# Side-chain substitutions in a minibinder against dihydroorotase

Target, dihydroorotase from Flavobacteriaceae (possibly a single domain): MKNLILAILFLIGITQSNSQENKYLPKQKIQVGVIMKIGHPEARIYNYIDFPRSNFIIKRGGIIDYKRIPGTKVVIVGVEDKKNGTRLVRIKRADGGRFFGSHPSVIANLEKALSSGELQII

Starting binder, 65 residues: DSNIEYAREGIRGIKSPELRREMERLLERMVREKGGRMSESDFLFLARLRAKYEYYAEKEEEANQ

Here is the predicted structure of the unmutated complex.
Amino acid sequence: MKNLILAILFLIGITQSNSQENKYLPKQKIQVGVIMKIGHPEARIYNYIDFPRSNFIIKRGGIIDYKRIPGTKVVIVGVEDKKNGTRLVRIKRADGGRFFGSHPSVIANLEKALSSGELQII
Amino acid sequence: DSNIEYAREGIRGIKSPELRREMERLLERMVREKGGRMSESDFLFLARLRAKYEYYAEKEEEANQ
């Protein structure tokens, strides 16, 4: 454990930038740690962020309140590139909370969520 | 300051006690250096760092299994 912790701290220290970056990142550099904001869906529901259905929220003791979703700041915690060119990202709330109080993370289609405004780079 | 409390909540979710302790030390140092306040950019920096810690810790654990 101590060796793992030291290795992680060393890797973090090497990759840490001391300079301020622009708020816009090129899409090809979307990676773990990137901050985004959830916007409004173009349709009645989010098509490109896979939020849990209401019955699963309730089963985990959550509160169904989709009106509170827009404006939520999120951080990428995982990236998967599919063979068909689709890039999936796993996102968590930046404040450490759970979506609806029940789900610690959700998966989104990155490119379609960005192009539709469901996710926004900030 | 609500950003401090939100950062603490995120750090409490770190499963590794050693990583959680190091992130708590970093939070305390940042708050002390900023006079007991935390800017939005400092809060988001910690969120990025937490995400990277957890990702690499998970990768290391997978490699050891």

The target site comprised strand residues Gly33 to Ile35, Lys73, Val75 to Val79 and Lys92, with loop residues Val32 and Ala94 to Gly96. The starting binder met it mainly through helix 3 and also touched the target's N-terminal segment.

All structures and outcomes were computed by structure prediction, not measured. Each trial altered the best binder so far, called the template, and was compared with it.

## Trial 1: A47V

Binder Ala47, in helix 3, rested against target Ala94. A47V was predicted to outperform the starting design and became the template.

The valine reached target Ile35 and Val75 as well as Ala94, probably filling hydrophobic space that a methyl group left open. The binder shifted, giving up Phe43's contact with target Asp95 and Arg50's hydrogen bond to the target Ala94 backbone.

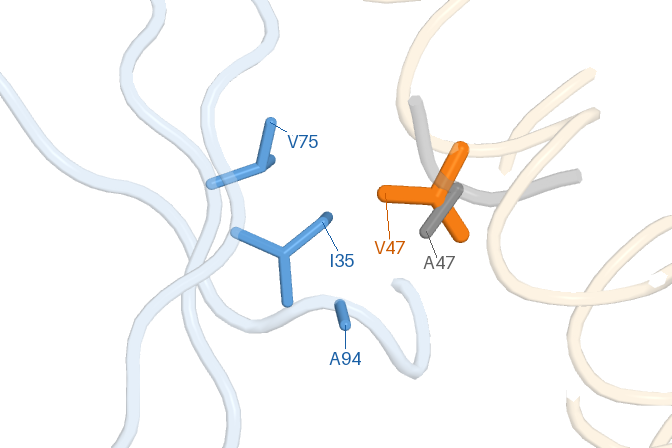
A47V, with the old side chain gray, the new one orange, and target Ile35, Val75 and Ala94 blue. Throughout, dashed lines are the polar contacts of just the one model drawn; only those that persist from model to model count as bonds in the text.

## Trial 2: F45T, R48Y and A57L

In helix 3, Arg48 lay against target Gly33 and Ile35, while Phe45 and Ala57 had no steady target contact. After these substitutions, the modelled interface was much less stable.

The variant could not be placed reliably. Losing the flexible arginine may have mattered, but its effect was not separable from the others.

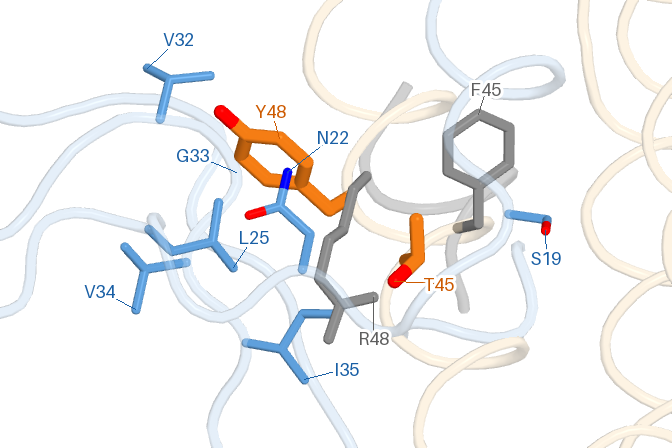
R48Y and F45T, with target residues including Val32, Gly33, Val34 and Ile35.

## Trial 3: S16N

Binder Ser16, in a loop, had no consistent contact with the target. With S16N, the binder was expected to bind better, and the substitution was kept.

The binder's position shifted, but asparagine found no steady partner either. The contacts did not explain the gain.

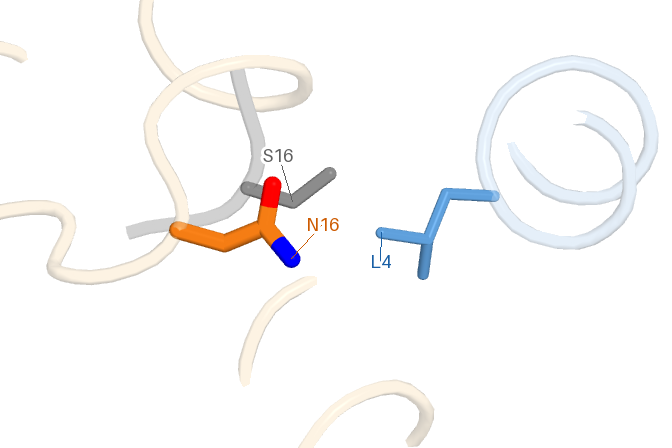
S16N, with target Leu4.

## Trial 4: N3Y, G13Q and F43L

Asn3 and Gly13, in helix 1, had no regular target partners, whereas Phe43, in helix 3, leaned on target Ala94. Together, the substitutions seemed to diminish predicted affinity sharply.

No dependable binding arrangement emerged. F43L was the natural suspect, since it alone altered an existing contact.

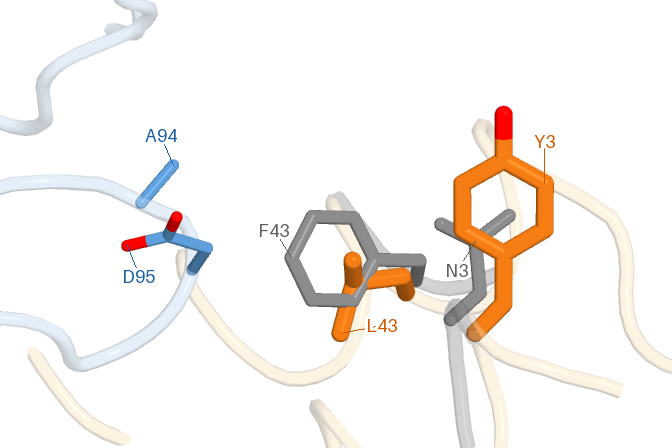
F43L and N3Y, with target Ala94 and Asp95.

## Trial 5: S2R, G13Q and F43L

This set changed Ser2, another helix 1 residue without steady contact, along with Gly13 and the Phe43 ring beside target Ala94. Computed binding worsened greatly.

The binder's placement was again uncertain. Both this set and the last contained G13Q and F43L, so either could have been responsible.

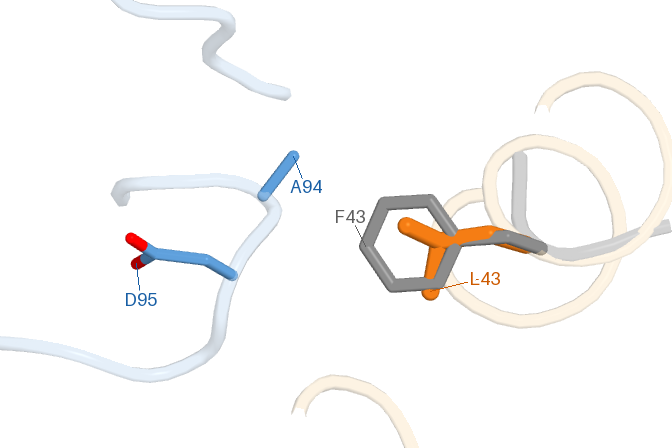
F43L laid onto the template's pose, with target Ala94 and Asp95.

## Trial 6: F45Y, V47A and Y53K

In helix 3, Val47 touched target Ile35, Val75 and Ala94, Tyr53 grazed target Leu9 and Leu11, and Phe45 lacked a steady partner. On this prediction, the substitutions would make binding much weaker.

No credible complex was obtained. Undoing the valine's hydrophobic packing probably contributed, given trial 1.

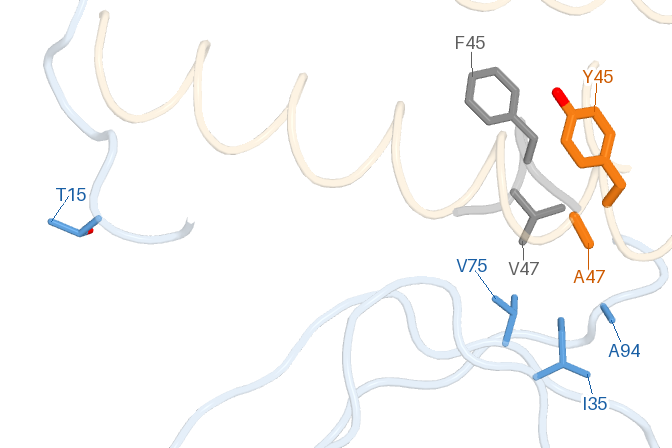
V47A and F45Y, with target Thr15, Ile35, Val75 and Ala94.

## Trial 7: E40G, F43L and Y55L

Along helix 3, Glu40 formed a salt bridge with target Lys73, Phe43 met target Ala94, and Tyr55 covered target Val32. The variant was predicted to underperform the template by a wide margin.

It had no well-defined position on the target. A charge pair and both rings disappeared together, and glycine tends to destabilize helices, so several causes were possible.

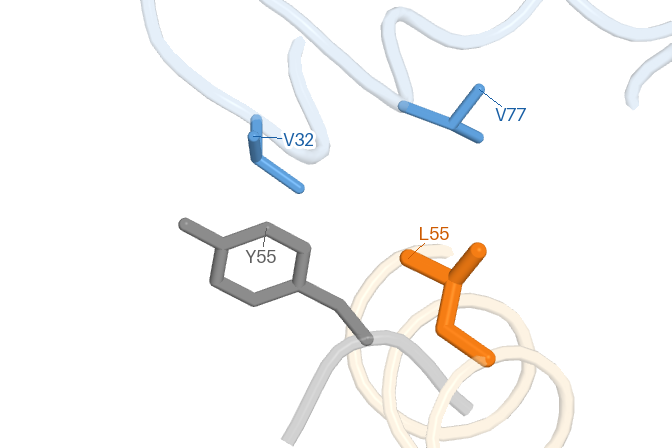
Y55L, with target Val32 and Val77.

## Trial 8: I4V, G13Q and Y53K

Ile4 and Gly13, in helix 1, made no steady target contact, and Tyr53 only brushed target Leu9 and Leu11. The modelled interface was plausibly more stable afterward, and all three substitutions entered the template.

The binder shifted, and Gln13 hydrogen-bonded to the backbone of target Gly96, while Val4 and Lys53 had no lasting partners. Glutamine's amide suits an exposed loop backbone, although its contribution was not isolated.

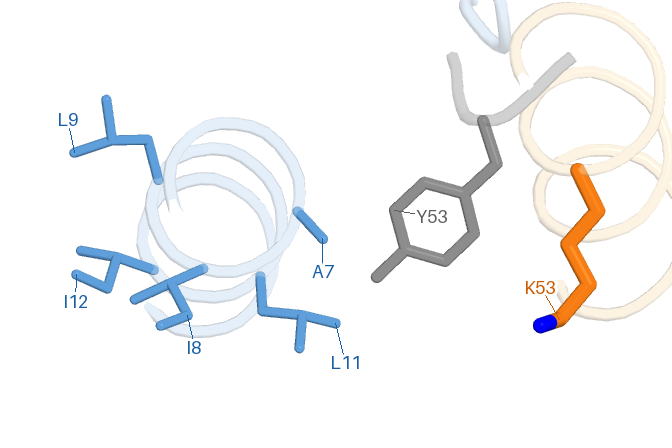
Y53K, with target Ala7, Ile8, Leu9, Leu11 and Ile12.

## Trial 9: F43L

Binder Phe43, still against target Ala94, was now replaced alone. With F43L, the binder was expected to bind far worse.

The prediction gave no trustworthy placement. In this template, leucine apparently could not replace the broad ring, which strengthened the suspicion that F43L had hurt the earlier combinations.

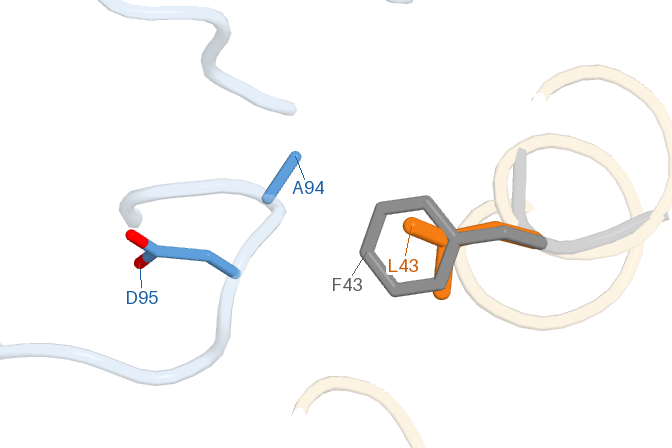
F43L laid onto the template's pose, with target Ala94 and Asp95.

## Trial 10: A51K

Binder Ala51, in helix 3, lightly touched target Val32, Gly33, Val75, Ile76 and Val77. A51K seemed to reduce predicted affinity severely.

The complex was poorly defined. The alanine faced a close, largely nonpolar surface that probably offered neither room for lysine nor compensation for its charge.

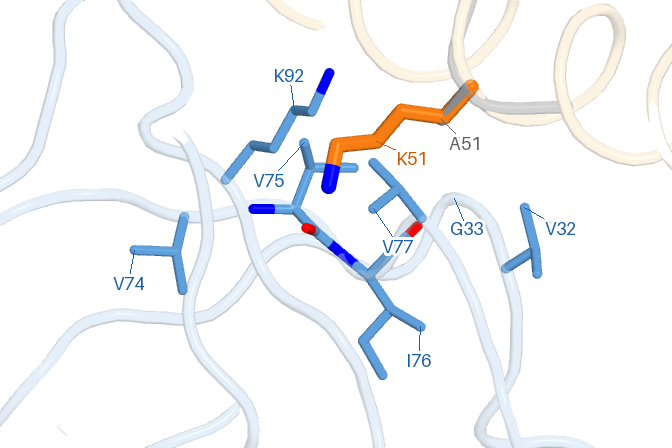
A51K laid onto the template's pose, with target residues including Val32, Gly33, Val75, Ile76 and Val77.

## Trial 11: D1Q and F43L

Asp1, at the binder's N-terminus, had no steady target contact, while Phe43 adjoined target Ala94. Computed binding was much worse with this pair.

The binder moved, neither new residue held a contact, and both Leu44 and Val47 lost target Ile35. Removing the ring may therefore have unsettled neighboring packing.

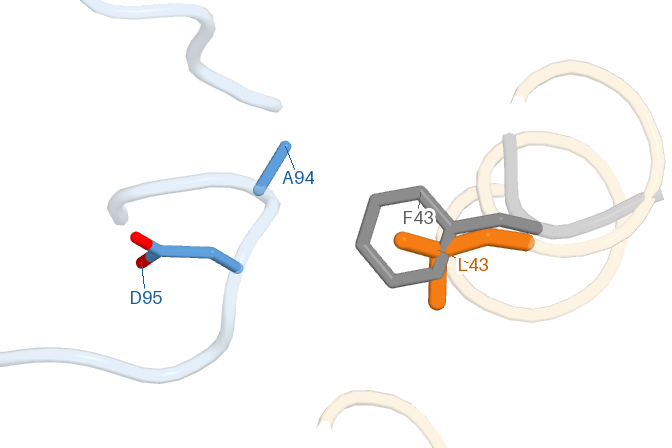
F43L, with target Ala94 and Asp95.

## Trial 12: D1Q and V31L

Neither Asp1 nor Val31, in helix 2, engaged the target consistently. On this prediction, the pair would make binding stronger, and both were carried forward.

Gln1 and Leu31 also lacked steady target contacts. Leucine's greater helix propensity might have helped, but the interface offered no explanation.

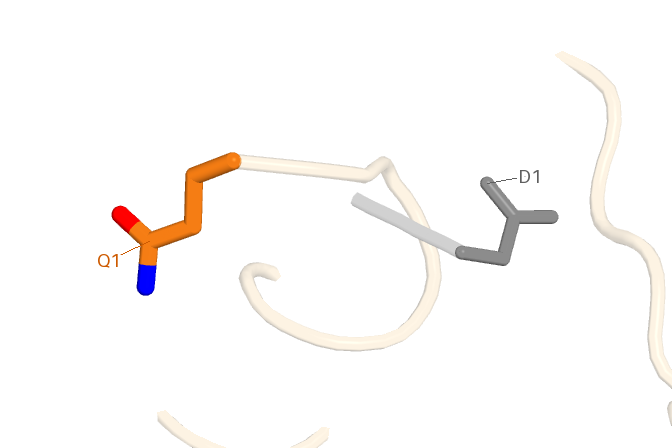
D1Q, with the old binder laid onto the new pose and no target residue near enough to draw.

## Trial 13: S2R, N3Y and F43L

Ser2 and Asn3 had no regular target partners, and Phe43 still rested on target Ala94. This set was predicted to outperform the template and replaced it.

Arg2 and Tyr3 made no steady contact, and Leu43 only skimmed target Ala94. Elsewhere, binder Glu9 gained contact with target Gly96 and Glu40 packed against target Lys73, while Val47 lost target Ile35. These adjustments may have offset the missing ring. The cost of F43L evidently depended on the surrounding sequence, though nothing showed that leucine itself helped.

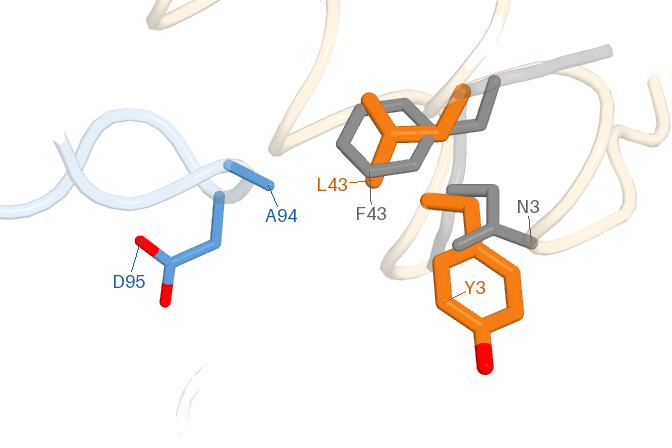
F43L and N3Y, with target Ala94 and Asp95.

## Trial 14: Y6W and A51E

Tyr6, in helix 1, lay against target Asp95, and Ala51 remained close to the strands around target Gly33 and Val75. After the substitutions, the modelled interface was far less stable.

No reliable arrangement was found. Glutamate, like lysine, probably brought bulk and charge into a tight nonpolar space, although Y6W could also have contributed.

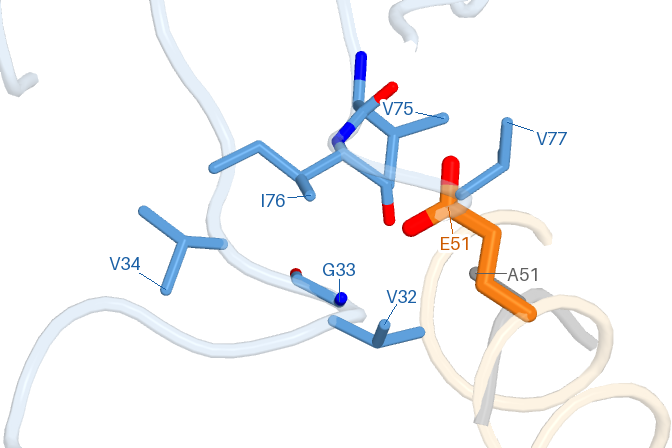
A51E laid onto the template's pose, with target Val32 to Val34 and Val75 to Val77.

## Trial 15: Y55I

Binder Tyr55 now spanned target Val32 and Gly78. With Y55I, the binder was expected to bind much more poorly.

Its location on the target became uncertain. A flat ring can lie over the surface that glycine leaves exposed, and the shorter, branched isoleucine probably could not cover it.

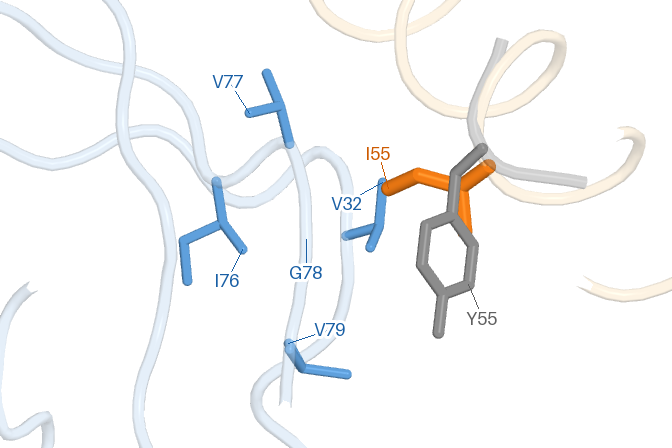
Y55I laid onto the template's pose, with target Val32 and Ile76 to Val79.

## Trial 16: L44T

Binder Leu44, in helix 3, nestled against target Ile35. L44T seemed to diminish predicted affinity greatly.

The variant had no convincing placement. Threonine is shorter, more polar and less suited to helices, so it probably failed to preserve this hydrophobic contact.

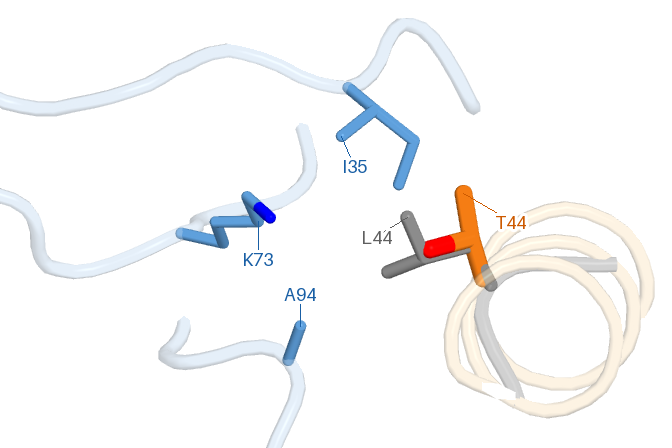
L44T laid onto the template's pose, with target Ile35, Lys73 and Ala94.

## Trial 17: E40K, L44N and A51W

Glu40 paired with target Lys73, Leu44 met target Ile35, and Ala51 sat close to the target strands. Computed binding worsened drastically.

The complex could not be modelled with confidence. Lysine set like charges together, asparagine removed hydrophobic surface, and tryptophan probably crowded the strands. Any of these might have sufficed.

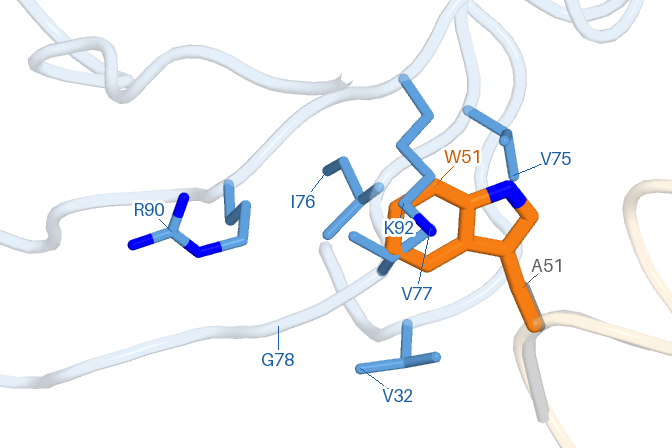
A51W laid onto the template's pose, with target residues including Val32, Val75, Val77 and Lys92.

## The final design

The best design overall came from trial 13: QRYVEYAREGIRQIKNPELRREMERLLERMLREKGGRMSESDLLFLVRLRAKKEYYAEKEEEANQ

It carried D1Q, S2R, N3Y, I4V, G13Q, S16N, V31L, F43L, A47V and Y53K. Its interface was confidently modelled, and its predicted binding far surpassed that of the starting design.

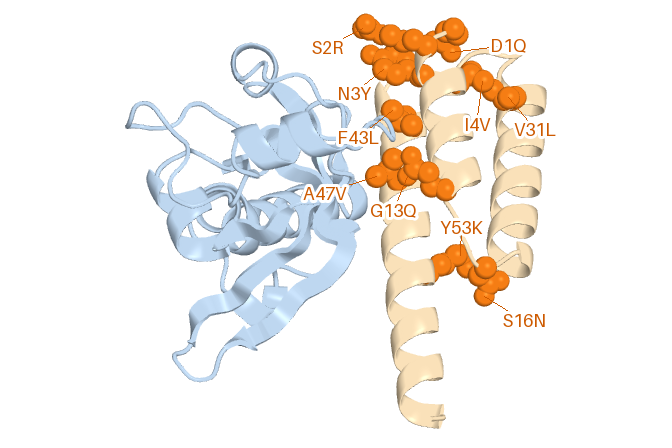
The final complex, with the target pale blue, the binder pale orange, and side chains that differ from the start as orange spheres.

## What the target wants from a binder

The predictions favored a helix fitted closely to the target's nonpolar strands. Single substitutions supported leucine at binder position 44 against target Ile35, valine at 47 against target Val75 and Ala94, a small residue at 51, and tyrosine at 55 over target Val32 and Gly78. Binder Arg48 and Lys52 added packing against target Ile35 and Val32–Gly33, respectively.

Around this core, the favored design paired Glu40 with target Lys73. From helix 1, Tyr6 met target Asp95, Glu9 touched target Gly96, and Gln13 hydrogen-bonded to that glycine's backbone. None of these was tested alone. Binder Arg50 remained near the like-charged target Lys92, a possible liability.

The predictions argued against bulk or charge at binder position 51, short polar residues at 44, and aliphatic replacements at 55. Phenylalanine was the safer choice at 43, where leucine was tolerated in only one sequence context.